# Side-chain replacements in a minibinder for a Comamonas phage tail assembly protein

A phenylalanine in a loop near the target's C-terminus is the only aromatic residue at an otherwise leucine-rich site. The target is a phage tail assembly protein from Comamonas, possibly one domain of it, and the binder is a helical protein of 92 residues. All structures and binding effects here are computed, not measured, and may be mistaken.

Target sequence: MSNKTVENNDNSKSVTLDTPLTLPSGTVITTVIVRKPSAGALRGLALSDLLRLQTDAIQTILPRVTEPMIVKQEVQNLDPADLVQLGTAVSSFLLPKADRADFQSE

Starting binder: DEDVFDLVNEINEVIIEEYEELKKLVKNEEDIEKYAKDFFKRGEERAERKFEELVREKGVDENSLKTLRIYIKNIKLNFKLPIYFLKIELNS

The binder meets the target through its first and third helices. Each variant is made from, and compared with, the parent sequence, meaning the best design so far.

## Variant 1

The binder takes isoleucine in place of Glu13, asparagine in place of Lys80, alanine in place of Pro82 and aspartate in place of Phe85. Glu13 forms a salt bridge with target Arg52; the others meet target Leu47, Leu51, Leu94, Leu95 and Phe103.

Set against the parent sequence, predicted binding is far inferior. No reliable complex emerges. Losing a charge pair while bringing a carboxylate toward leucines could both be costly.

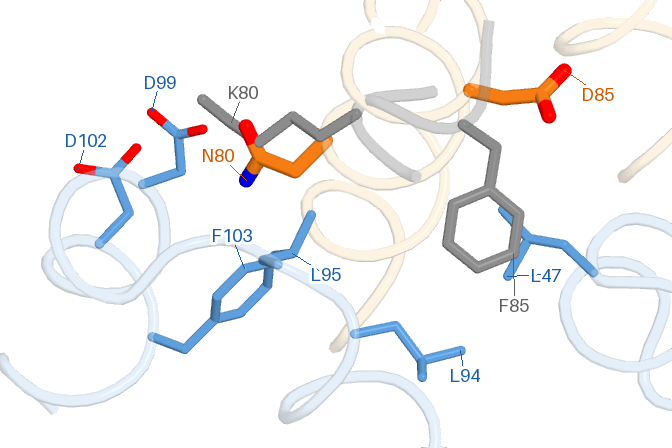
Asparagine replacing Lys80 and aspartate replacing Phe85 near target Leu47, Leu94, Leu95 and Phe103, with old side chains gray, new ones orange and target residues blue. These views use one predicted model apiece and draw its polar contacts as dashes; the text goes by what most predictions agree on, which may be fewer bonds.

## Variant 2

This variant has isoleucine in place of Asn12, threonine in place of Ile16, glycine in place of Tyr71 and valine in place of Leu77. Asn12 and Ile16 touch target Arg52, Tyr71 touches Leu53, and Leu77 nestles among Thr88, Ser91, Ser92, Leu95 and Phe103.

The computed annotation is strongly affinity-reducing. The binder's placement is uncertain. Glycine and valine remove nonpolar bulk and favor helices less, which may undermine the third helix.

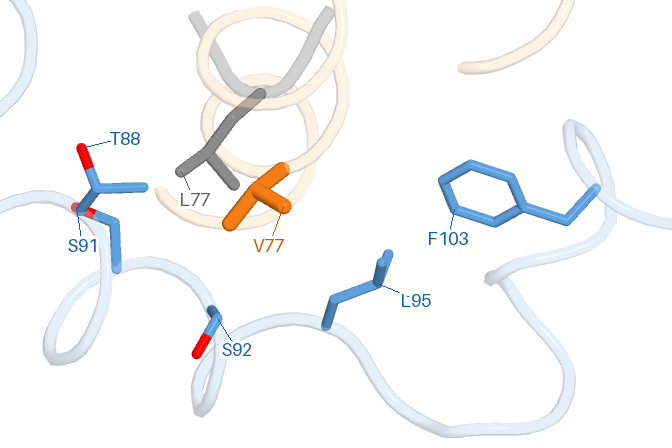
Valine replacing Leu77, with target Thr88, Ser91, Ser92, Leu95 and Phe103.

## Variant 3

The replacements are leucine in place of Lys41 and histidine in place of Asn74. Lys41, on the second helix, has no lasting target contact; Asn74 touches target Thr88 and Phe103.

Carrying both, the binder is predicted to be impaired in binding. Leu41 stays off the interface, and His74 keeps Thr88 but misses Phe103 in this model. Neither replacement is tested alone, so the cause stays open.

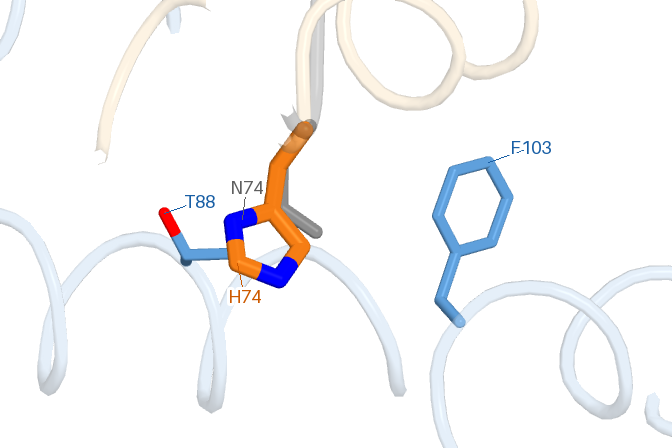
Histidine replacing Asn74, with target Thr88 and Phe103.

## Variant 4

Here the binder has histidine in place of Val8, arginine in place of Lys66, tyrosine in place of Leu81 and phenylalanine in place of Tyr84. On the target, Val8 grazes Arg52 and Leu53, Lys66 pairs with Asp18, and Tyr84 rests against Pro96. Leu81 sits among target Leu47, Leu51, Ser91, Leu94 and Leu95.

The variant shows much poorer predicted binding. Its contacts cannot be read reliably, but a tyrosine ring and hydroxyl may fit badly in the leucine cluster.

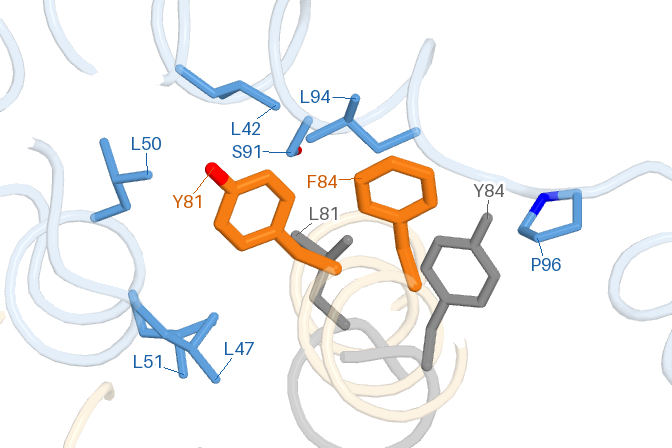
Tyrosine replacing Leu81 and phenylalanine replacing Tyr84, with target Leu47, Leu51, Leu94 and Pro96.

## Variant 5

This set puts glycine in place of Asp1, glutamate in place of Lys66, phenylalanine in place of Leu77 and isoleucine in place of Leu81. Asp1 brushes target Pro80, Lys66 pairs with target Asp18, and both leucines meet target Ser91 and Leu95.

With these replacements, the complex is expected to be far less stable. No dependable arrangement appears. Glu66 could repel the aspartate, and the reshaped hydrophobic side chains may fit poorly.

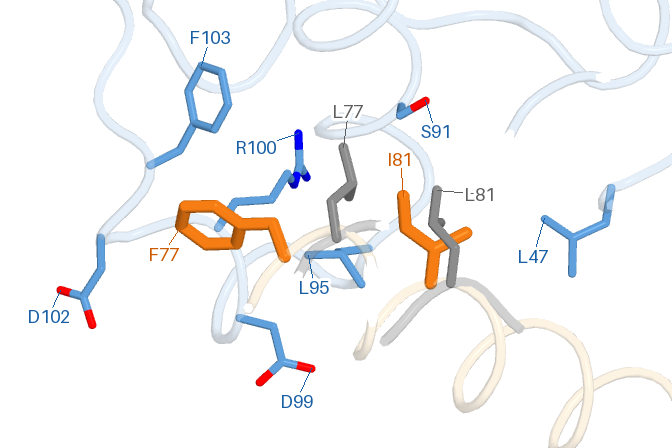
Isoleucine replacing Leu81 and phenylalanine replacing Leu77, with target Leu47, Ser91, Leu95 and Phe103.

## Variant 6

The binder receives glutamine in place of Val8 and methionine in place of Lys76. Val8 lightly touches target Arg52 and Leu53, while Lys76 lies against target Phe103.

This form is predicted to perform far worse than the parent sequence. It has no well-defined docking, and such modest original contacts do not explain so large a loss.

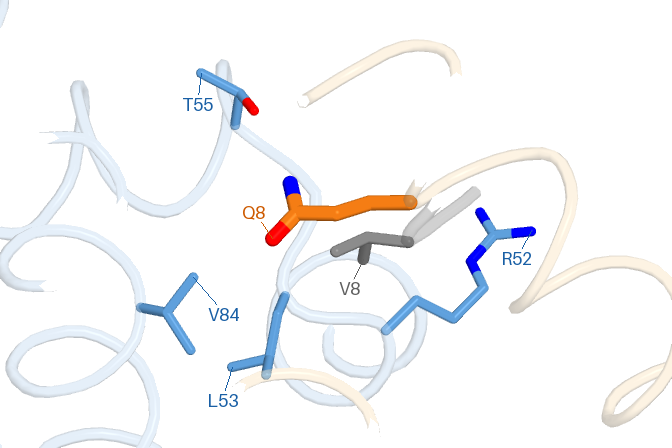
Glutamine replacing Val8, with target Arg52, Leu53 and Val84.

## Variant 7

This variant carries glutamine in place of Asn9, phenylalanine in place of both Tyr71 and Leu77, and aspartate in place of Phe85. On the target, Asn9 hydrogen-bonds to Gln54, Tyr71 meets Leu53, Leu77 spans Thr88 to Phe103, and Phe85 covers Leu47 and Leu94.

Beside the parent sequence, its computed binding is greatly inferior. The complex is unresolved. Phe77 and Asp85 recur from earlier variants, making crowding and a charge beside leucines plausible suspects.

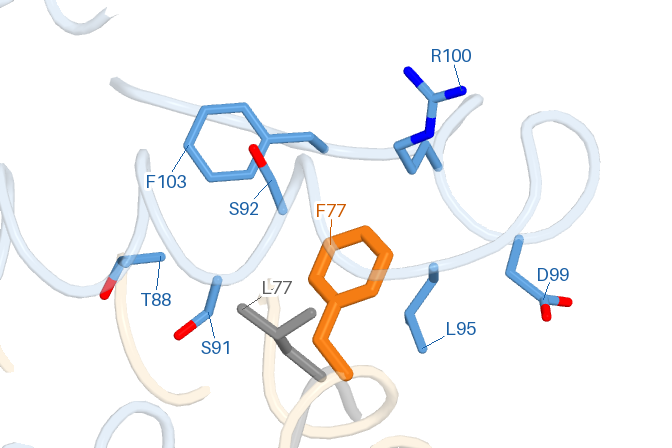
Phenylalanine replacing Leu77, with target Thr88, Ser91, Leu95 and Phe103.

## Variant 8

The changes are leucine in place of both Phe5 and Lys80, phenylalanine in place of Leu77 and tyrosine in place of Asn78. Phe5 touches target Pro80 and Leu83, Leu77 and Lys80 share target Leu95 and Phe103, and Asn78 hydrogen-bonds to the backbone of target Leu51.

The prediction marks this set as sharply affinity-reducing. No trustworthy structure results. Adjacent new rings may overcrowd the interface, though the other replacements could contribute.

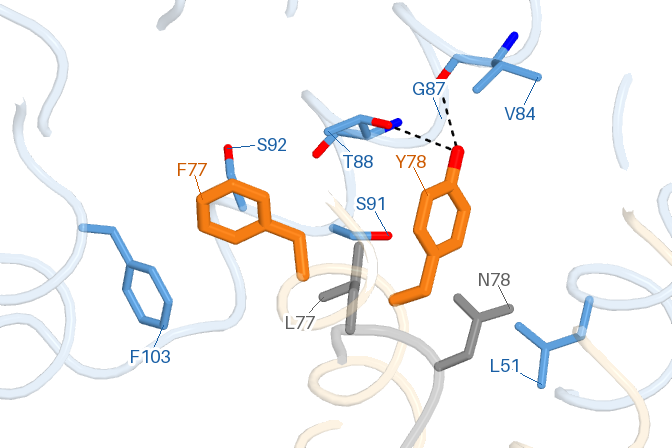
Phenylalanine replacing Leu77 and tyrosine replacing Asn78, with target Leu51, Thr88, Ser91 and Phe103.

## Variant 9

The binder takes proline in place of Glu13 and glutamate in place of Lys80. Glu13 pairs with target Arg52; Lys80 lies along target Leu95 and Phe103.

So altered, the binder is severely impaired in modelled binding. It finds no convincing position. Proline cannot form the salt bridge and tends to break helices, while Glu80 may be repelled by target Asp102.

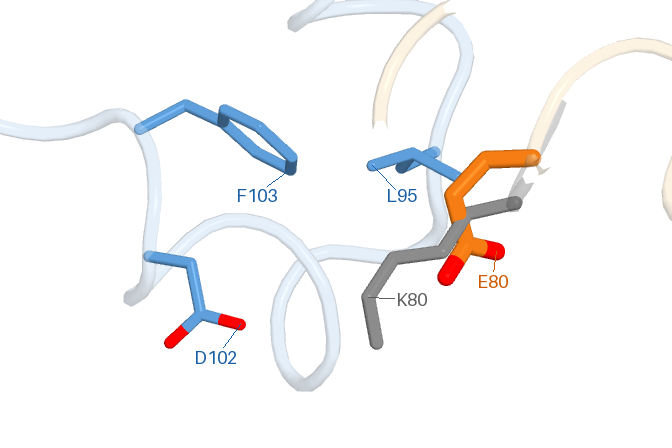
Glutamate replacing Lys80, overlaid on the parent sequence's pose, with target Leu95, Asp102 and Phe103.

## Variant 10

This variant has serine in place of both Lys66 and Leu77, isoleucine in place of Thr67 and tryptophan in place of Pro82. On the target, Lys66 pairs with Asp18, Leu77 reaches from Thr88 to Phe103, and Pro82 touches Leu51. Thr67 meets target Pro80 and Val84 and hydrogen-bonds to the Ala81 backbone.

It shows far poorer computed binding. The interface cannot be modelled with confidence. Removing a charge, a hydroxyl and a central leucine together probably costs too many anchors.

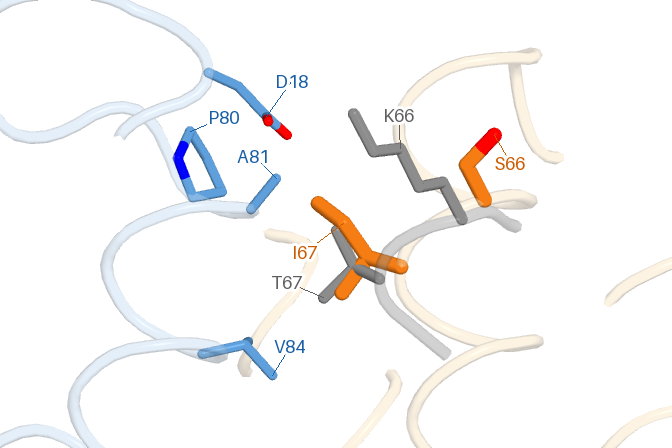
Isoleucine replacing Thr67 and serine replacing Lys66, with target Asp18, Pro80, Ala81 and Val84.

## Variant 11

The replacements are glutamine in place of Asn12 and tryptophan in place of Tyr71. Asn12 touches target Arg52, and Tyr71 touches target Leu53.

Once the binder acquires both, the complex is expected to be more stable. Gln12 retains Arg52, Trp71 rests on target Val84, and binder Val4 loses target Pro80. The broad indole may cover nonpolar surface better, though glutamine could share the credit. This variant becomes the parent sequence.

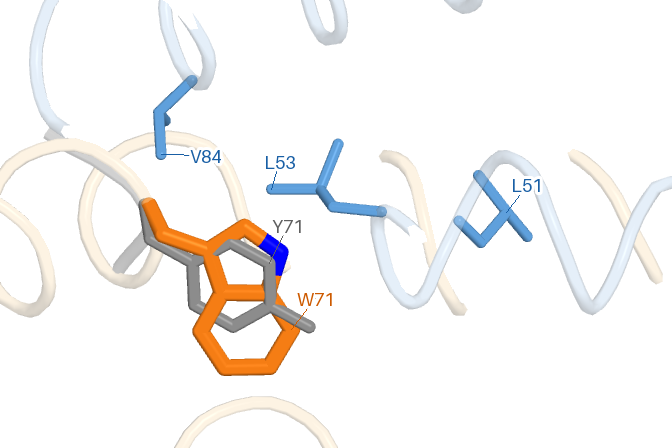
Tryptophan replacing Tyr71, with target Leu51, Leu53 and Val84.

## Variant 12

The binder receives isoleucine in place of Val8, valine in place of Ile70, and histidine in place of both Asn74 and Tyr84. In the parent sequence, Val8 touches target Arg52, Ile70 meets Ala81 and Val84, Asn74 meets Thr88, and Tyr84 meets Pro96.

This form is predicted to perform better than the parent sequence. Ile8 grazes target Leu53 and Val84, Val70 meets Val84 and Gln85, and the histidines keep their predecessors' partners. Binder Gln12 gains a hydrogen bond to the target Leu51 backbone as Asn78 lets go of that residue, and binder Leu81 loses target Leu47.

The gain may reflect a resettling of the interface. His74 also appears in variant 3, so it guarantees no benefit. All four replacements carry forward.

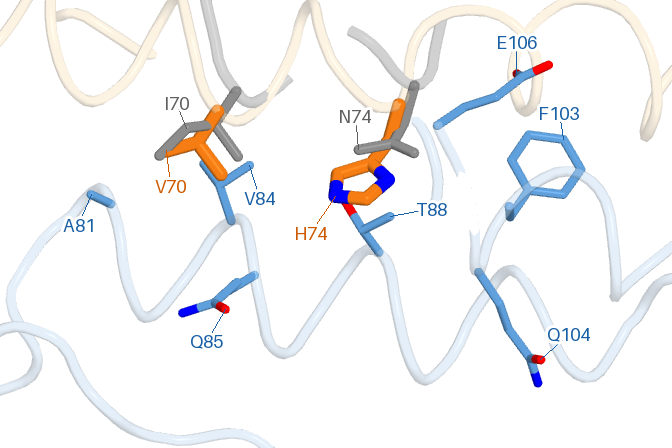
Valine replacing Ile70 and histidine replacing Asn74, with target Val84, Gln85, Thr88 and Phe103.

## Variant 13

This pair is tryptophan in place of Phe5 and glutamine in place of Val70. Phe5 contacts target Leu53, Pro80 and Leu83; Val70 contacts target Val84 and Gln85.

Measured against the parent sequence only by prediction, binding is far inferior. Trp5 keeps just Leu83 and Gln70 just Val84, although binder Ile16 gains target Arg52. The larger ring and the polar amide both appear to fit this largely nonpolar patch less well.

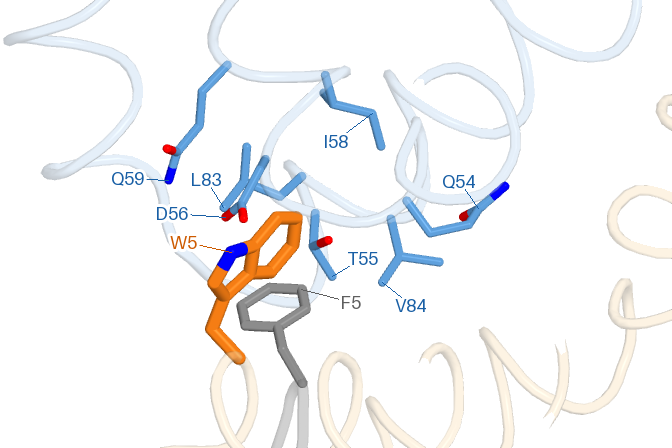
Tryptophan replacing Phe5, with target Gln54, Ile58, Leu83 and Val84.

## Variant 14

The binder has alanine in place of Val4 and threonine in place of Gln12. Val4 skims target Pro80, while Gln12 lies against target Arg52 and hydrogen-bonds to the Leu51 backbone.

The computed annotation is affinity-reducing. Ala4 makes no lasting contact, and Thr12 touches Leu51 and Arg52 without the hydrogen bond. Threonine is probably too short to supply it.

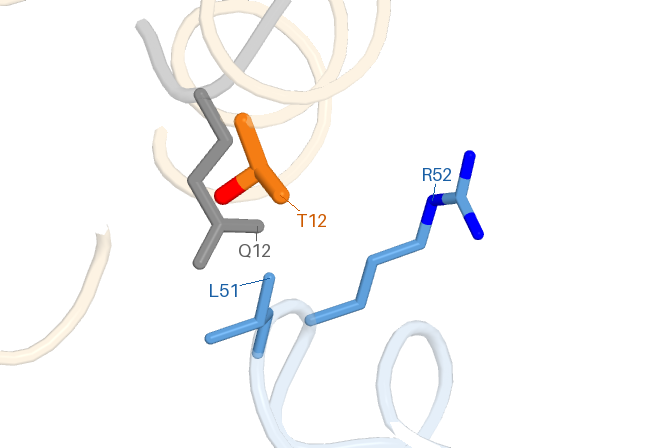
Threonine replacing Gln12, with target Leu51 and Arg52.

## Variant 15

The changes are arginine in place of Ile16 and phenylalanine in place of Asn78. Ile16 only brushes target Arg52, and Asn78 only brushes target Leu51.

Carrying them, the binder is essentially unchanged in predicted binding. Arg16 stays clear of the target, Phe78 meets Leu51 and Thr88, and binder Val70 loses target Gln85. Gains and losses may cancel, and the parent sequence stands.

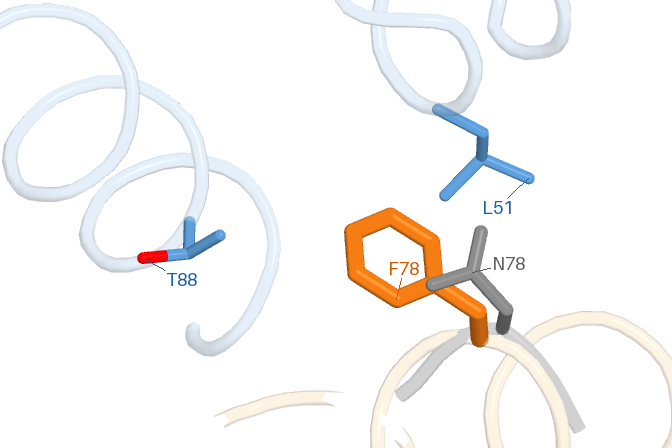
Phenylalanine replacing Asn78, with target Leu51 and Thr88.

## Variant 16

This variant puts arginine in place of Lys76 and leucine in place of Lys80. Both lysines touch target Phe103; Lys80 also meets target Leu95 and now forms a salt bridge with Asp102.

The variant shows better predicted binding. Arg76 merely grazes Phe103, while Leu80 keeps Leu95 and Phe103 without the salt bridge. Leucine plausibly suits these nonpolar neighbors, though its effect is not isolated and it does not rescue variant 8. Both replacements enter the parent sequence.

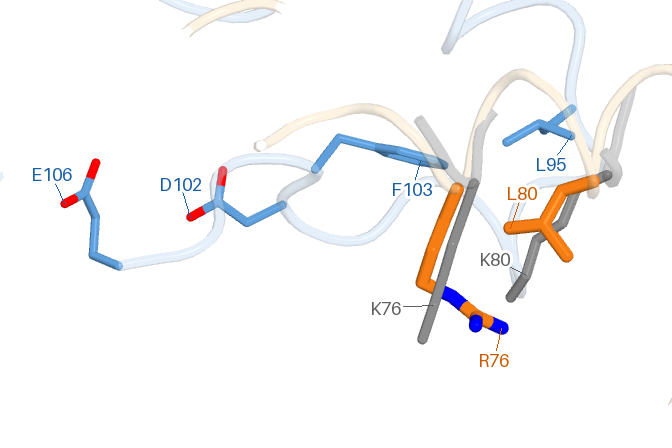
Leucine replacing Lys80 and arginine replacing Lys76, with target Leu95, Asp102 and Phe103.

## Variant 17

The binder takes arginine in place of Glu2, phenylalanine in place of Ile16, proline in place of Lys66 and asparagine in place of Leu80. Glu2 is off the interface. On the target, Ile16 grazes Arg52, Lys66 touches Ala81 and now pairs with Asp79, and Leu80 meets Leu95 and Phe103.

The resulting complex is expected to be less stable. Arg2 remains out of contact and Phe16 meets Leu51 and Arg52, but Pro66 loses the salt bridge and Asn80 loses Phe103. Those losses probably outweigh the added ring.

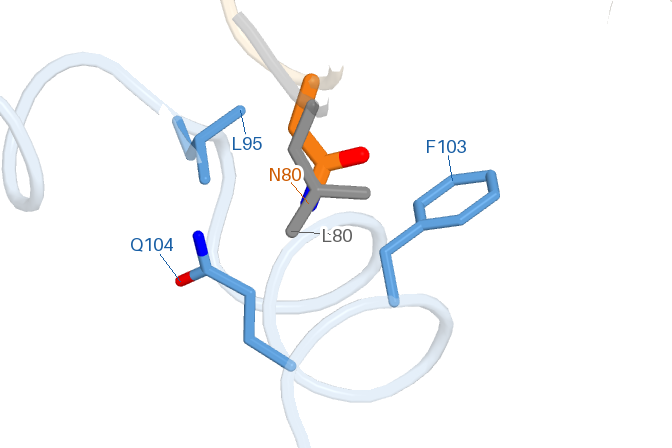
Asparagine replacing Leu80, with target Leu95, Phe103 and Gln104.

## Variant 18

This set has leucine in place of Gln12, asparagine in place of His74, glutamine in place of Leu77 and valine in place of Asn78. On the target, Gln12 hydrogen-bonds to the Leu51 backbone, His74 now touches both Thr88 and Phe103, and Asn78 skims Leu51. Leu77 sits among target Leu51, Thr88, Ser91, Ser92, Leu95 and Phe103.

This form is predicted to perform much worse than the parent sequence. No credible complex forms. Leu12 cannot make the side-chain hydrogen bond, and Gln77 would bring an amide into the center of the interface.

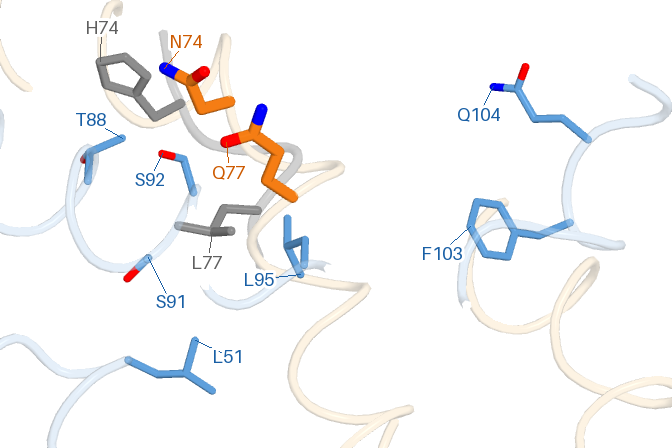
Glutamine replacing Leu77 and asparagine replacing His74, with target Leu51, Thr88, Leu95 and Phe103.

## The resulting design

The best design is variant 16, which retains the replacements of variants 11 and 12. Its interface is confidently modelled, and its predicted binding is far better than the starting binder's.

Final sequence: DEDVFDLINEIQEVIIEEYEELKKLVKNEEDIEKYAKDFFKRGEERAERKFEELVREKGVDENSLKTLRVWIKHIRLNFLLPIHFLKIELNS

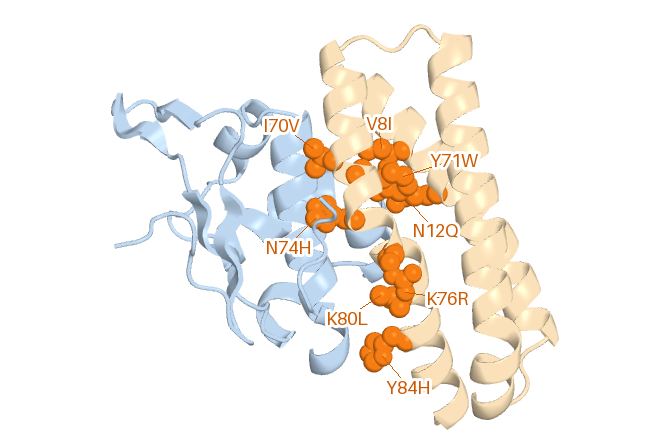
The final complex, with the target pale blue, the binder pale orange and side chains that differ from the start as orange spheres.

## What the predictions favor

The predictions favor a nonpolar face on the third helix. Binder Leu77 and Leu81 occupy the surface around target Leu51, Ser91 and Leu95, with Leu80 against target Leu95 and Phe103, and Phe85 against target Leu47. Every variant that replaces Leu77 fares far worse, although always with other changes present.

Around target Val84, the favored combination is binder Phe5, a compact Val70 and a broad Trp71. Binder His74 and His84 are compatible with target Thr88 and Pro96, without proven individual benefit.

Polar anchors complete the modelled interface. Binder Gln12 and Thr67 hydrogen-bond to the backbones of target Leu51 and Ala81, while binder Glu13 and Lys66 pair with target Arg52 and Asp79.

The predictions disfavor sets that resize binder Phe5 or Leu77, reshape Leu81, put acid at position 80 or 85, or trade a salt-bridging residue for proline. Because every variant combines replacements, these preferences remain inferences.